Scientist: The target is shikimate dehydrogenase from Sulfurisphaera tokodaii: MLEINYDTKLLGVVGENISYTLSPAIHNYSFQELGINAVYLAFDIKSDEFKEIFPGLVKIAYGLNITIPYKEIAIKYVEAQSEAKRIGAINTIFNGKGYNTDYIAIKSLVQERIDKFETCTIFGAGGAARAAIFALHDLDCSINVINRSKEKAEKLIEEMRNKNIEIKITYNCKSDIIVNSTPNPDFVPDECVNGKLVIDFVYKPVITSLIKRAQNKNIKTINGIEILVRQAMEAEKIWFGKSLEDEEVVNYLYARKLIW

The starting nanobody, numbered sequentially along its chain, is: EVQLLESGGGEVQPGGSLRLSCAASGFTFKYAVMSWYRQAPGKQREWVSTIGLKDIKDYAESVKGRFTISRDNAKNTLYLQMSSLRAEDTAVYYCAKDGWRRNDNGLGLIIYWGQGTLVTVKP

This is the structural model for those sequences.
């Protein structure tokens, strides 16, 4: 159990309607195990109050994470670093600087899991798809998108073109890497479960129907929980220069029945 | 090599008690997530209880209030104290080291099993 005193550092995640977030469980466990005198809270802030409250939090907190819907607007309050500046979105703040550990997590996990790939197909056109696009583009993957809403896919193409990233809308899902960025693992048809690597952003359950289908075909996988924990541990490296191993954190969440 | 050896099984009357033990070796016991599972005749193996990091414990609904999981990290031993035993508790009980492990192919649930110890609750 954390012992709170006047030296305790304040951290937290800022978002709207985030009562379900696992971030406090992850970080408070990690701080305790690492002997870091810190506490991590969820700051559920309404959109019409964000401009008033957020600047104060940036000044008071030792570090912050940012989630939906504030990742893009939060960049206005800090000096965005490296990839976060190009992406135009941050999820991590430290010392007035903004970072994107979602990008770091996806890029590093892909690099650890496979060596050679050329083509990527991403199902979905939302925020998770955007993060995957930047990470995979920087790994030299040619990017295709499949999405039910043509309008959302076309908006995504225009946004990425403005950032010098070409993506294509396709119905051909034969690729080296297949990514599900939608909330439904079953959106990816069986014939699209191919290639060298399958990524599913869904993490409840840990082994989704998509991940299971990939495993049955001996295709390498990246689970949503791996991405969630990796981005959290990368944020801790920014804040404190150390973190736990990802596997330890995953097993903590499992033992707490927060994932299954 | 992970090794799990269960003991303490046997026959008991309804309402009775038994304590199962599992001697563990081949891994750092104090960091492990340890579980008990059971398999009744003709049934699938089912989860009974887990003890994780920092003494976090959880139980299947069917055994809550009757079974207590514990561990002795100095002796590398997992325990299951069973009380108020019922005929439905008759099964082979397995010690397990389970948890998520990252490998070359991804993240998978890995379960290392002991050989089991039989618990029989007389009708």
């Amino acid at each position: 159990m954390l012992e709170i005193n006047y030296d305790t550092k304040l951290l937290g995640v800022v978002g709207e309607n985030i009562s379900y977030t696992l971030s406090p469980a992850i970080h408070n466990y990690s701080f305790q195990e690492l002997g870091i005198n810190a506490v991590y809270l969820a700051f559920d802030i309404k959109s019409d109050e964000f401009k008033e409250i957020f600047p104060g939090l940036v000044k008071i907190a030792y570090g912050l994470n940012i989630t939906i819907p504030y990742k893009e607007i939060a960049i206005k309050y800090v000096e965005a670093q490296s990839e976060a500046k190009r992406i135009g979105a941050i999820n991590t703040i430290f010392n007035g600087k903004g970072y994107n550990t979602d990008y770091i997590a996806i890029k590093s996990l892909v690099q650890e899991r496979i060596d050679k790939f050329e083509t990527c197909t991403i199902f979905g056109a939302g925020g998770a798809a955007r993060a995957a696009i930047f990470a995979l583009h920087d790994l030299d993957c040619s990017i295709n998108v499949i999405n039910r809403s043509k309008e959302k896919a076309e908006k995504l193409i225009e946004e990425m073109r403005n950032k010098n990233i070409e993506i294509k809308i396709t119905y051909n899902c034969k690729s080296d890497i297949i990514v599900n960025s939608t909330p439904n693992p079953d959106f990816v048809p069986d014939e699209c479960v191919n290639g060298k690597l399958v990524i599913d952003f869904v993490y409840k359950p840990v082994i989704t129907s998509l991940i299971k289908r990939a495993q049955n075909k001996n295709i390498k996988t990246i689970n949503g929980i791996e991405i969630l924990v990796r981005q959290a541990m990368e944020a801790e490296k920014i804040w404190f220069g150390k973190s736990l191993e990802d596997e330890e954190v995953v097993n903590y969440l499992y033992a707490r029945k927060l994932i299954w | 090599e992970v090794q799990l050896l269960e003991s303490g099984g046997g026959e008991v009357q309804p309402g009775g008690s038994l304590r199962l033990s599992c001697a563990a070796s081949g891994f750092t016991f104090k960091y492990a997530v340890m579980s008990w599972y059971r398999q009744a005749p003709g049934k699938q193996r089912e989860w009974v209880s887990t003890i994780g990091l920092k003494d976090i414990k959880d139980y299947a609904e069917s055994v809550k209030g009757r079974f207590t999981i514990s561990r002795d990290n100095a002796k590398n031993t997992l325990y299951l104290q069973m009380s108020s035993l019922r005929a439905e508790d008759t099964a082979v009980y397995y010690c397990a080291k389970d948890g998520w492990r990252r490998n070359d192919n991804g993240l998978g649930l890995i379960i290392y099993w002991g050989q089991g110890t039989l618990v029989t609750v007389k009708p």

Colleague: Every structure and change in binding here is a prediction, not a measurement.

Scientist: I'm deciding whether to order the glycine 108 to lysine variant of this binder. Does it bind the target better or worse than the starting design?

Colleague: Neither; predicted binding is about the same. Gly108, in CDR3, has no consistent partner, and the lysine only grazes the target's Gln215. The longer side chain seems to find little to hold, so the starting design remains the baseline.

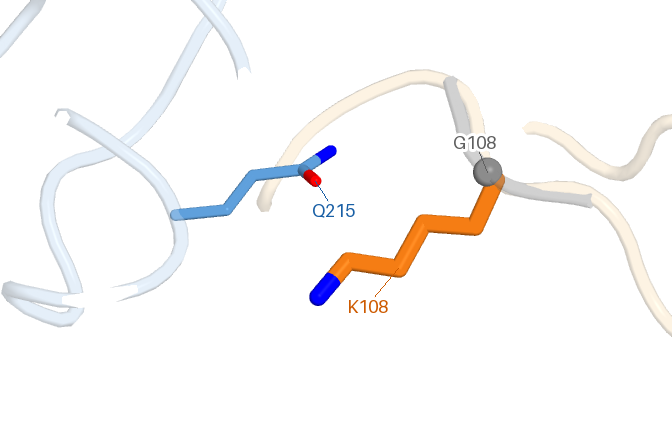
Glycine 108 to lysine near the target's Gln215, with the old residue gray, the new one orange and target residues blue. Dashes in these pictures mark polar contacts in a single prediction; the discussion ignores those that don't recur across predictions.

Scientist: Would lysine 30 to arginine be a gain or a loss?

Colleague: Neither one, as modelled. Lys30 in CDR1 makes no lasting contact, whereas arginine forms a salt bridge with the target's Glu33. The binder's Arg102 also gains one with the target's Glu226. Such pairs may barely repay the cost of shedding water, and the edit is not kept.

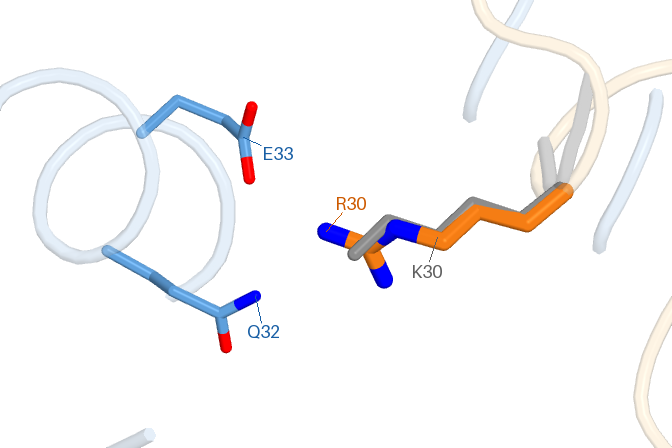
Lysine 30 to arginine beside the target's Gln32 and Glu33, with the old binder laid onto the new pose.

Scientist: Is arginine 102 to glutamine, with leucine 107 to lysine, favourable or unfavourable?

Colleague: Strongly unfavourable in the prediction. In the baseline, Arg102 pairs with the target's Glu112 and makes a backbone hydrogen bond to its Glu247, while Leu107 rests against the target's Asn223 and Glu226. The new design cannot be placed reliably, so there are no new contacts to interpret. Both edits are dropped.

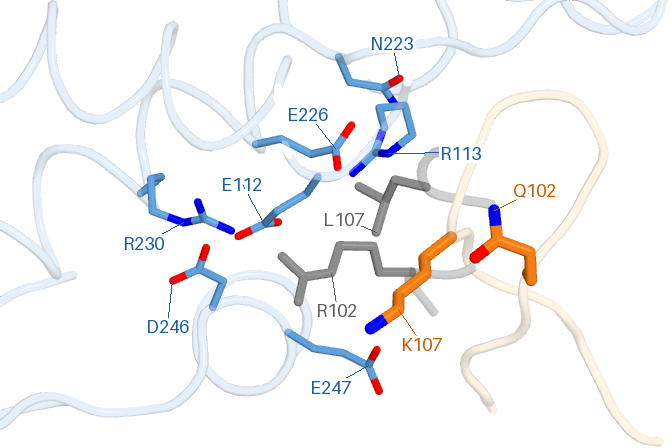
Arginine 102 to glutamine and leucine 107 to lysine, laid onto the baseline pose near the target's Glu112, Asn223, Glu226 and Glu247.

Scientist: If the binder carried just arginine 102 to serine, would binding get stronger?

Colleague: No, it is expected to stay about the same, and the baseline stands. Serine gives up the salt bridge and backbone hydrogen bond, only brushing the target's Arg113, Glu226 and Glu247. It also removes a positive charge from beside the target's Arg113 and Arg230, so lost attraction and relieved repulsion may cancel. That tolerance casts suspicion on Lys107 in the previous design.

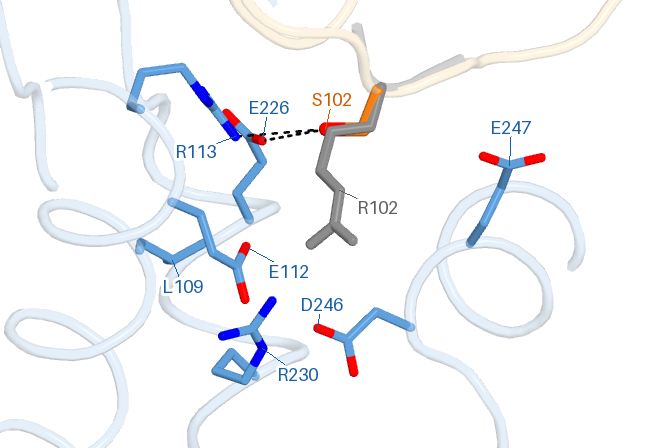
Arginine 102 to serine among the target's Glu112, Arg113, Glu226, Arg230 and Glu247.

Scientist: Is the interaction likely to be reinforced by leucine 53 to methionine with leucine 107 to arginine?

Colleague: No, it is predicted to be badly undermined, so neither is kept. Leu53 in CDR2 only skims the target's Tyr29 in the baseline, and the edited binder finds no dependable placement. Both designs that put a positive charge at binder position 107 fail this way, suggesting that leucine's packing matters, though neither isolates it.

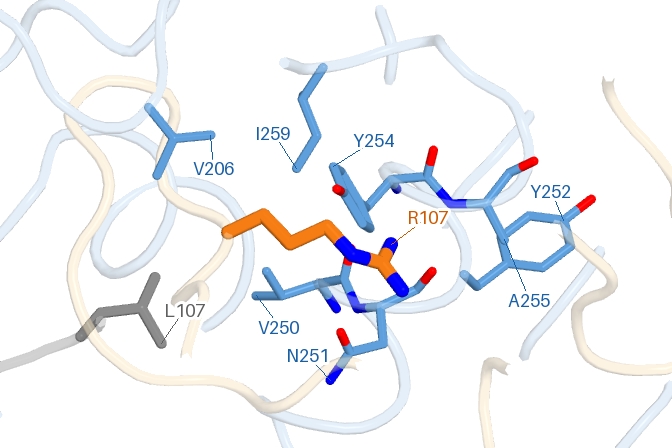
Leucine 107 to arginine, laid onto the baseline pose, with target residues including Val206, Val250 and Tyr254.

Scientist: Is binding better or worse with arginine 102 to asparagine and aspartate 104 to threonine?

Colleague: Worse; computed binding drops, and the baseline stays. Asn102 trades the salt bridge for a hydrogen bond to the target's Arg113 and keeps the backbone bond to its Glu247. Binder residue 104 lightly touches the target's Arg113 and Lys220 either way. Removing a negative charge near those positive residues may hurt, but the contacts don't settle it.

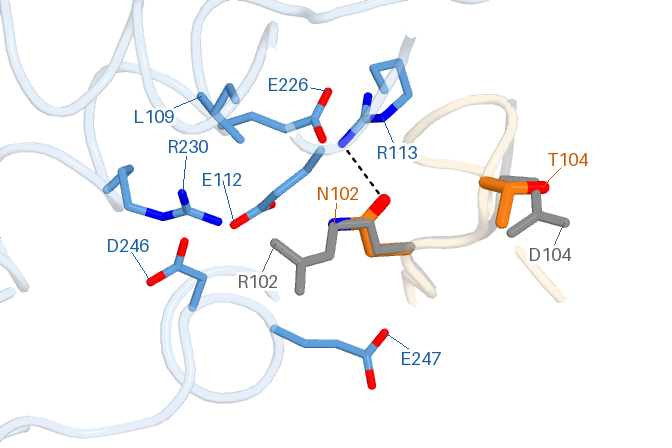
Arginine 102 to asparagine and aspartate 104 to threonine, with the target's Glu112, Arg113 and Glu247.

Scientist: Would aspartate 98 to threonine, tryptophan 100 to phenylalanine and asparagine 105 to leucine together be a gain or a loss?

Colleague: A predicted gain, and all three CDR3 edits enter the baseline. Thr98 hydrogen-bonds to the target's Tyr254, which aspartate hardly reaches. Phe100 covers the same hydrophobic target patch as tryptophan, formed by Val206, Ile207, Val250 and Tyr254, and keeps the backbone bond to the target's Asn251.

Leu105 preserves the backbone pairing with the target's strand at Thr221, adds further hydrogen bonding there, and lies against its Gln215, Asn218 and Lys220. The binder's Leu107 also gains a backbone bond to that Gln215. The loop plausibly sits more snugly, but no single edit can take the credit.

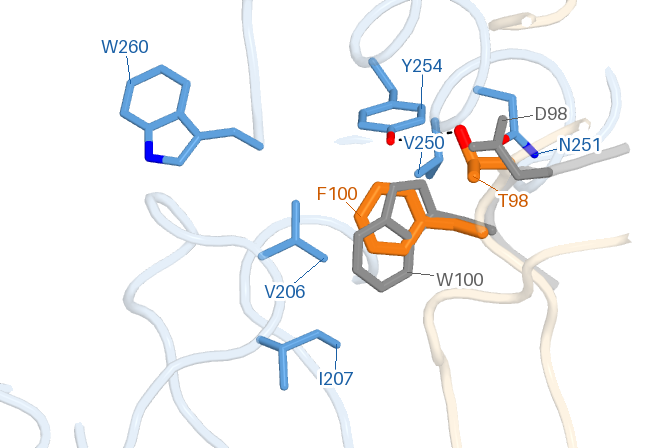
Tryptophan 100 to phenylalanine and aspartate 98 to threonine, with the target's Val206, Ile207, Val250 and Tyr254.

Scientist: On this baseline, is lysine 30 to arginine favourable or unfavourable?

Colleague: Neither; it looks neutral in the prediction. Lysine has no stable contact here, and arginine just reaches the target's Glu33, apparently too lightly to matter. The binder keeps Lys30.

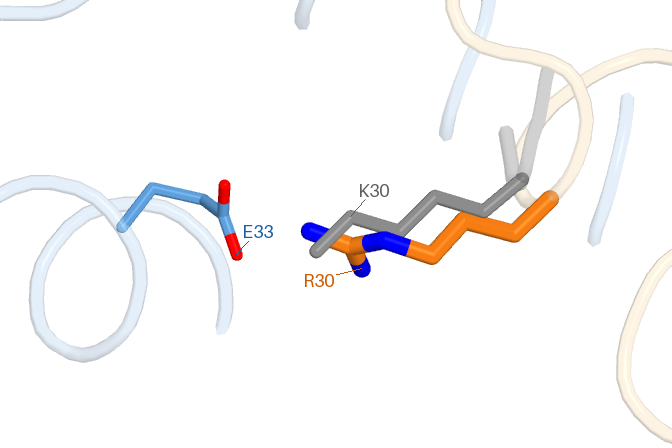
Lysine 30 to arginine near the target's Glu33.

Scientist: Would leucine 53 to alanine make binding stronger?

Colleague: Yes, modelled binding strengthens, and Ala53 is carried forward. In the current baseline, Leu53 lies against the target's Tyr252, Ala255 and Arg256. Alanine keeps the latter two contacts and the backbone pairing with Ala255.

Nearby, the binder's Tyr31 now meets the target's Tyr252, and the binder's Lys54 meets the target's Arg256. A smaller side chain probably lets its neighbours settle against this helix, outweighing the lost hydrogen bond from the binder's Thr98 to the target's Tyr254.

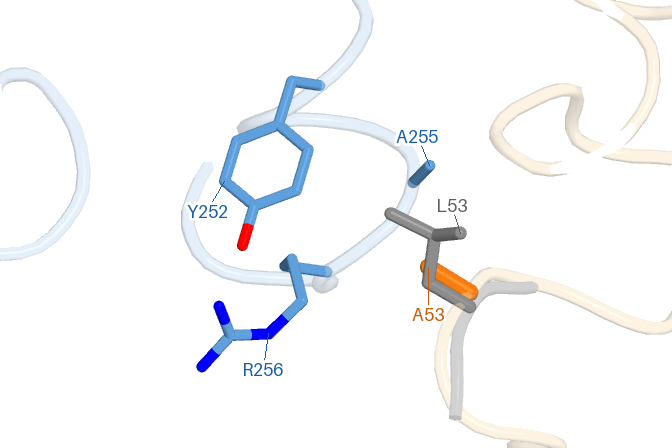
Leucine 53 to alanine beside the target's Tyr252, Ala255 and Arg256.

Scientist: Are glycine 106 to serine and leucine 107 to tryptophan likely to reinforce the interaction?

Colleague: No, they are predicted to undermine it, and both are discarded. Ser106 hydrogen-bonds to the target's Gln215 and Thr221, which glycine only brushes. Trp107 leaves the target's Asn223, hydrogen-bonds to its Glu226 and reaches its Glu247 and Val250. However, the binder's Arg102 loses its backbone bond to that Glu247. Extra bulk or the loss of glycine's flexibility may strain the loop despite the added contacts.

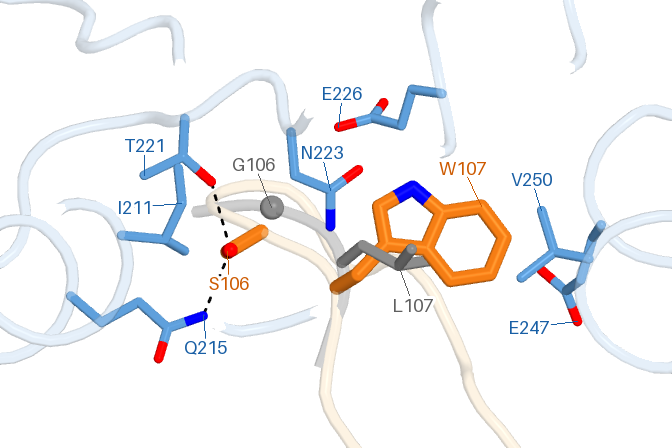
Leucine 107 to tryptophan and glycine 106 to serine, with the target's Gln215, Thr221, Glu226 and Glu247.

Scientist: Does the design with tyrosine 31 to asparagine and aspartate 58 to glutamate bind better or worse?

Colleague: Better; predicted binding improves, and both edits join the baseline. Tyr31 contacts the target's Tyr29, Glu33 and Tyr252 and hydrogen-bonds to its Gln32 and Glu33. Asparagine retains only the Tyr252 contact. Glu58 keeps aspartate's salt bridge to the target's Lys257 and also packs against it. The longer acid may fit better, or the smaller residue 31 may ease crowding; their effects can't be separated.

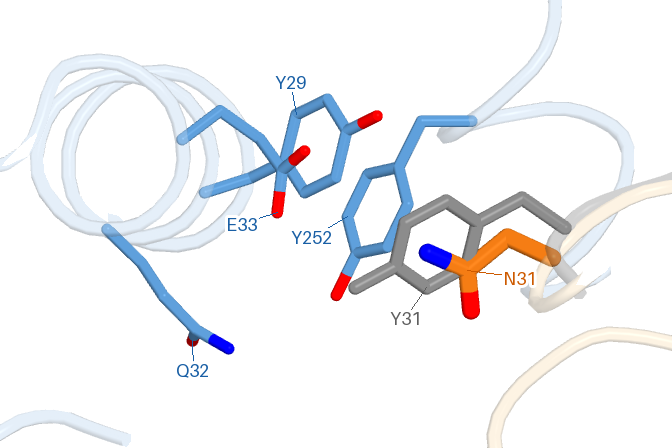
Tyrosine 31 to asparagine near the target's Tyr29, Gln32, Glu33 and Tyr252.

Scientist: Would glycine 52 to asparagine plus glycine 108 to lysine be a gain or a loss?

Colleague: A computed loss, so both glycines stay. Asn52 grazes the target's Ala255, as glycine does, and also its Lys257. Lys108 swaps a faint touch on the target's Ile207 for packing against its Gln215. Meanwhile, the binder's Ala53 loses its packing against the target's Arg256. Since Lys108 alone looks neutral in the starting design, crowding at 52 is the likelier cause.

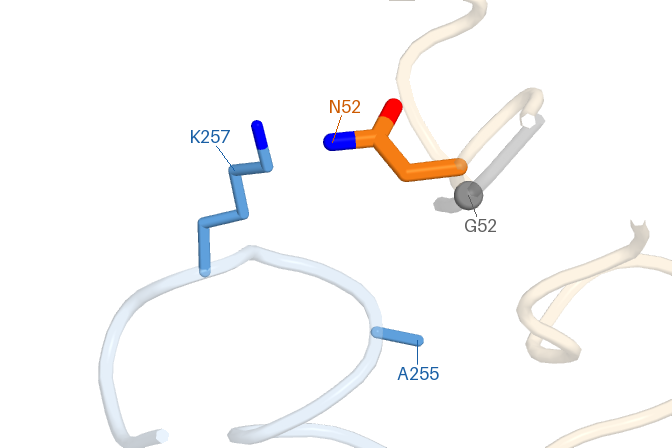
Glycine 52 to asparagine beside the target's Ala255 and Lys257.

Scientist: Take isoleucine 56 to aspartate, arginine 102 to serine and glycine 108 to lysine. Favourable or unfavourable?

Colleague: The prediction is very unfavourable, and none is kept. Ile56 lies along the target's Arg256 and Lys257, and aspartate replaces that packing with a salt bridge to the lysine. The binder's Ala53 again loses its packing against that arginine.

Ser102 keeps the backbone bond to the target's Glu247 but gives up arginine's contact with its Arg113 and salt bridge to its Glu226. Lys108 scarcely meets the target's Gln215. Those two edits each look neutral in the starting design, which points to Asp56 without proving it. Arginine and lysine have long hydrocarbon stems, so a nonpolar partner can suit them better than an opposite charge.

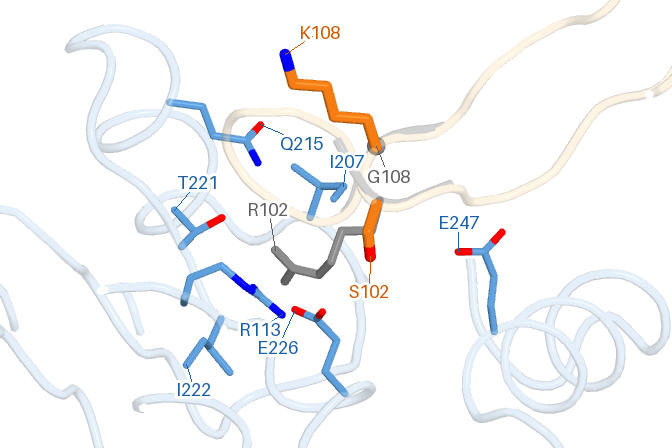
Arginine 102 to serine and glycine 108 to lysine, with the target's Arg113, Gln215, Glu226 and Glu247.

Scientist: With lysine 30 to arginine, lysine 54 to leucine and arginine 102 to serine, would binding get stronger?

Colleague: No, it is expected to weaken, so the baseline holds. Lys30 now has a salt bridge to the target's Glu33, which arginine merely preserves. Leu54 rests on the target's Arg256, as lysine does. Ser102 again gives up the target's Arg113 and Glu226. Perhaps the binder's Arg102 matters more in this baseline, or its Lys54 offers something the contacts don't show.

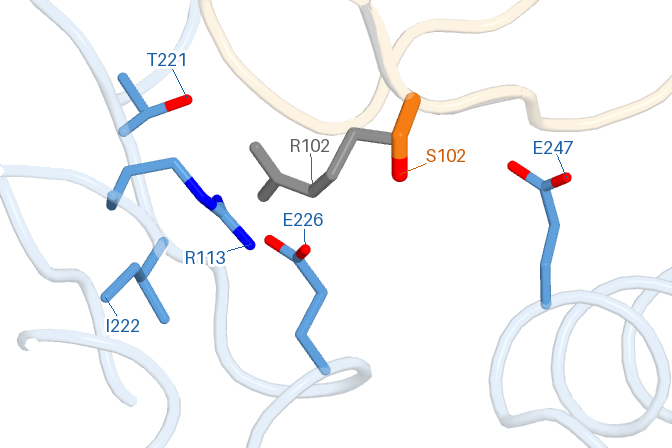
Arginine 102 to serine near the target's Arg113, Glu226 and Glu247.

Scientist: Which design is best overall?

Colleague: The one carrying Asn31, Ala53, Glu58, Thr98, Phe100 and Leu105. It is predicted to bind far better than the start, with a confidently modelled interface: EVQLLESGGGEVQPGGSLRLSCAASGFTFKNAVMSWYRQAPGKQREWVSTIGAKDIKEYAESVKGRFTISRDNAKNTLYLQMSSLRAEDTAVYYCAKTGFRRNDLGLGLIIYWGQGTLVTVKP

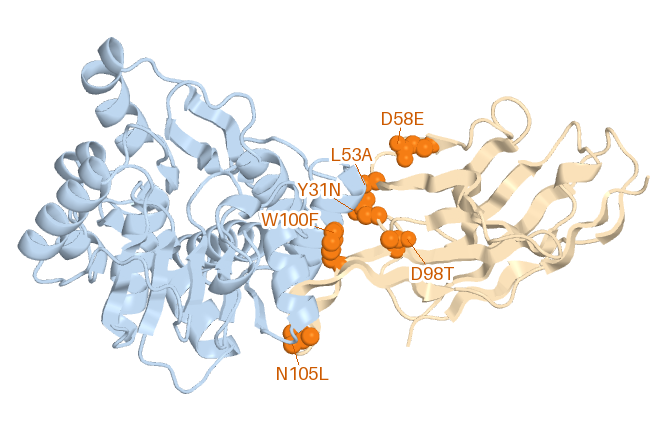
The final complex, with the target pale blue, the binder pale orange and side chains that differ from the start as orange spheres.

Scientist: So what does this target want from a binder?

Colleague: The predictions favor nonpolar packing supported by backbone hydrogen bonds. In CDR3, that means an aromatic residue at 100 on the target's Val206, Ile207, Val250 and Tyr254, with the binder's Thr98 and Leu109, and Val33 from CDR1, also against that tyrosine. Leucine suits 105, beside the target's strand at Thr221, and 107, against its Asn223 and Glu226.

In CDR2, they favor small residues at 52 and 53, nonpolar isoleucine at 56 and glutamate at 58, along the target's Ala255 to Lys257. The binder's Lys30 and Arg102 supply salt bridges, though single edits at those positions change little.

The edits to avoid, all judged from combinations, are positive charge at 107, extra bulk at 52, 106 or 107, aspartate at 56 and possibly loss of the acid at 104. Added salt bridges or hydrogen bonds do not reliably improve predicted binding, especially when existing packing or backbone bonds are lost in exchange.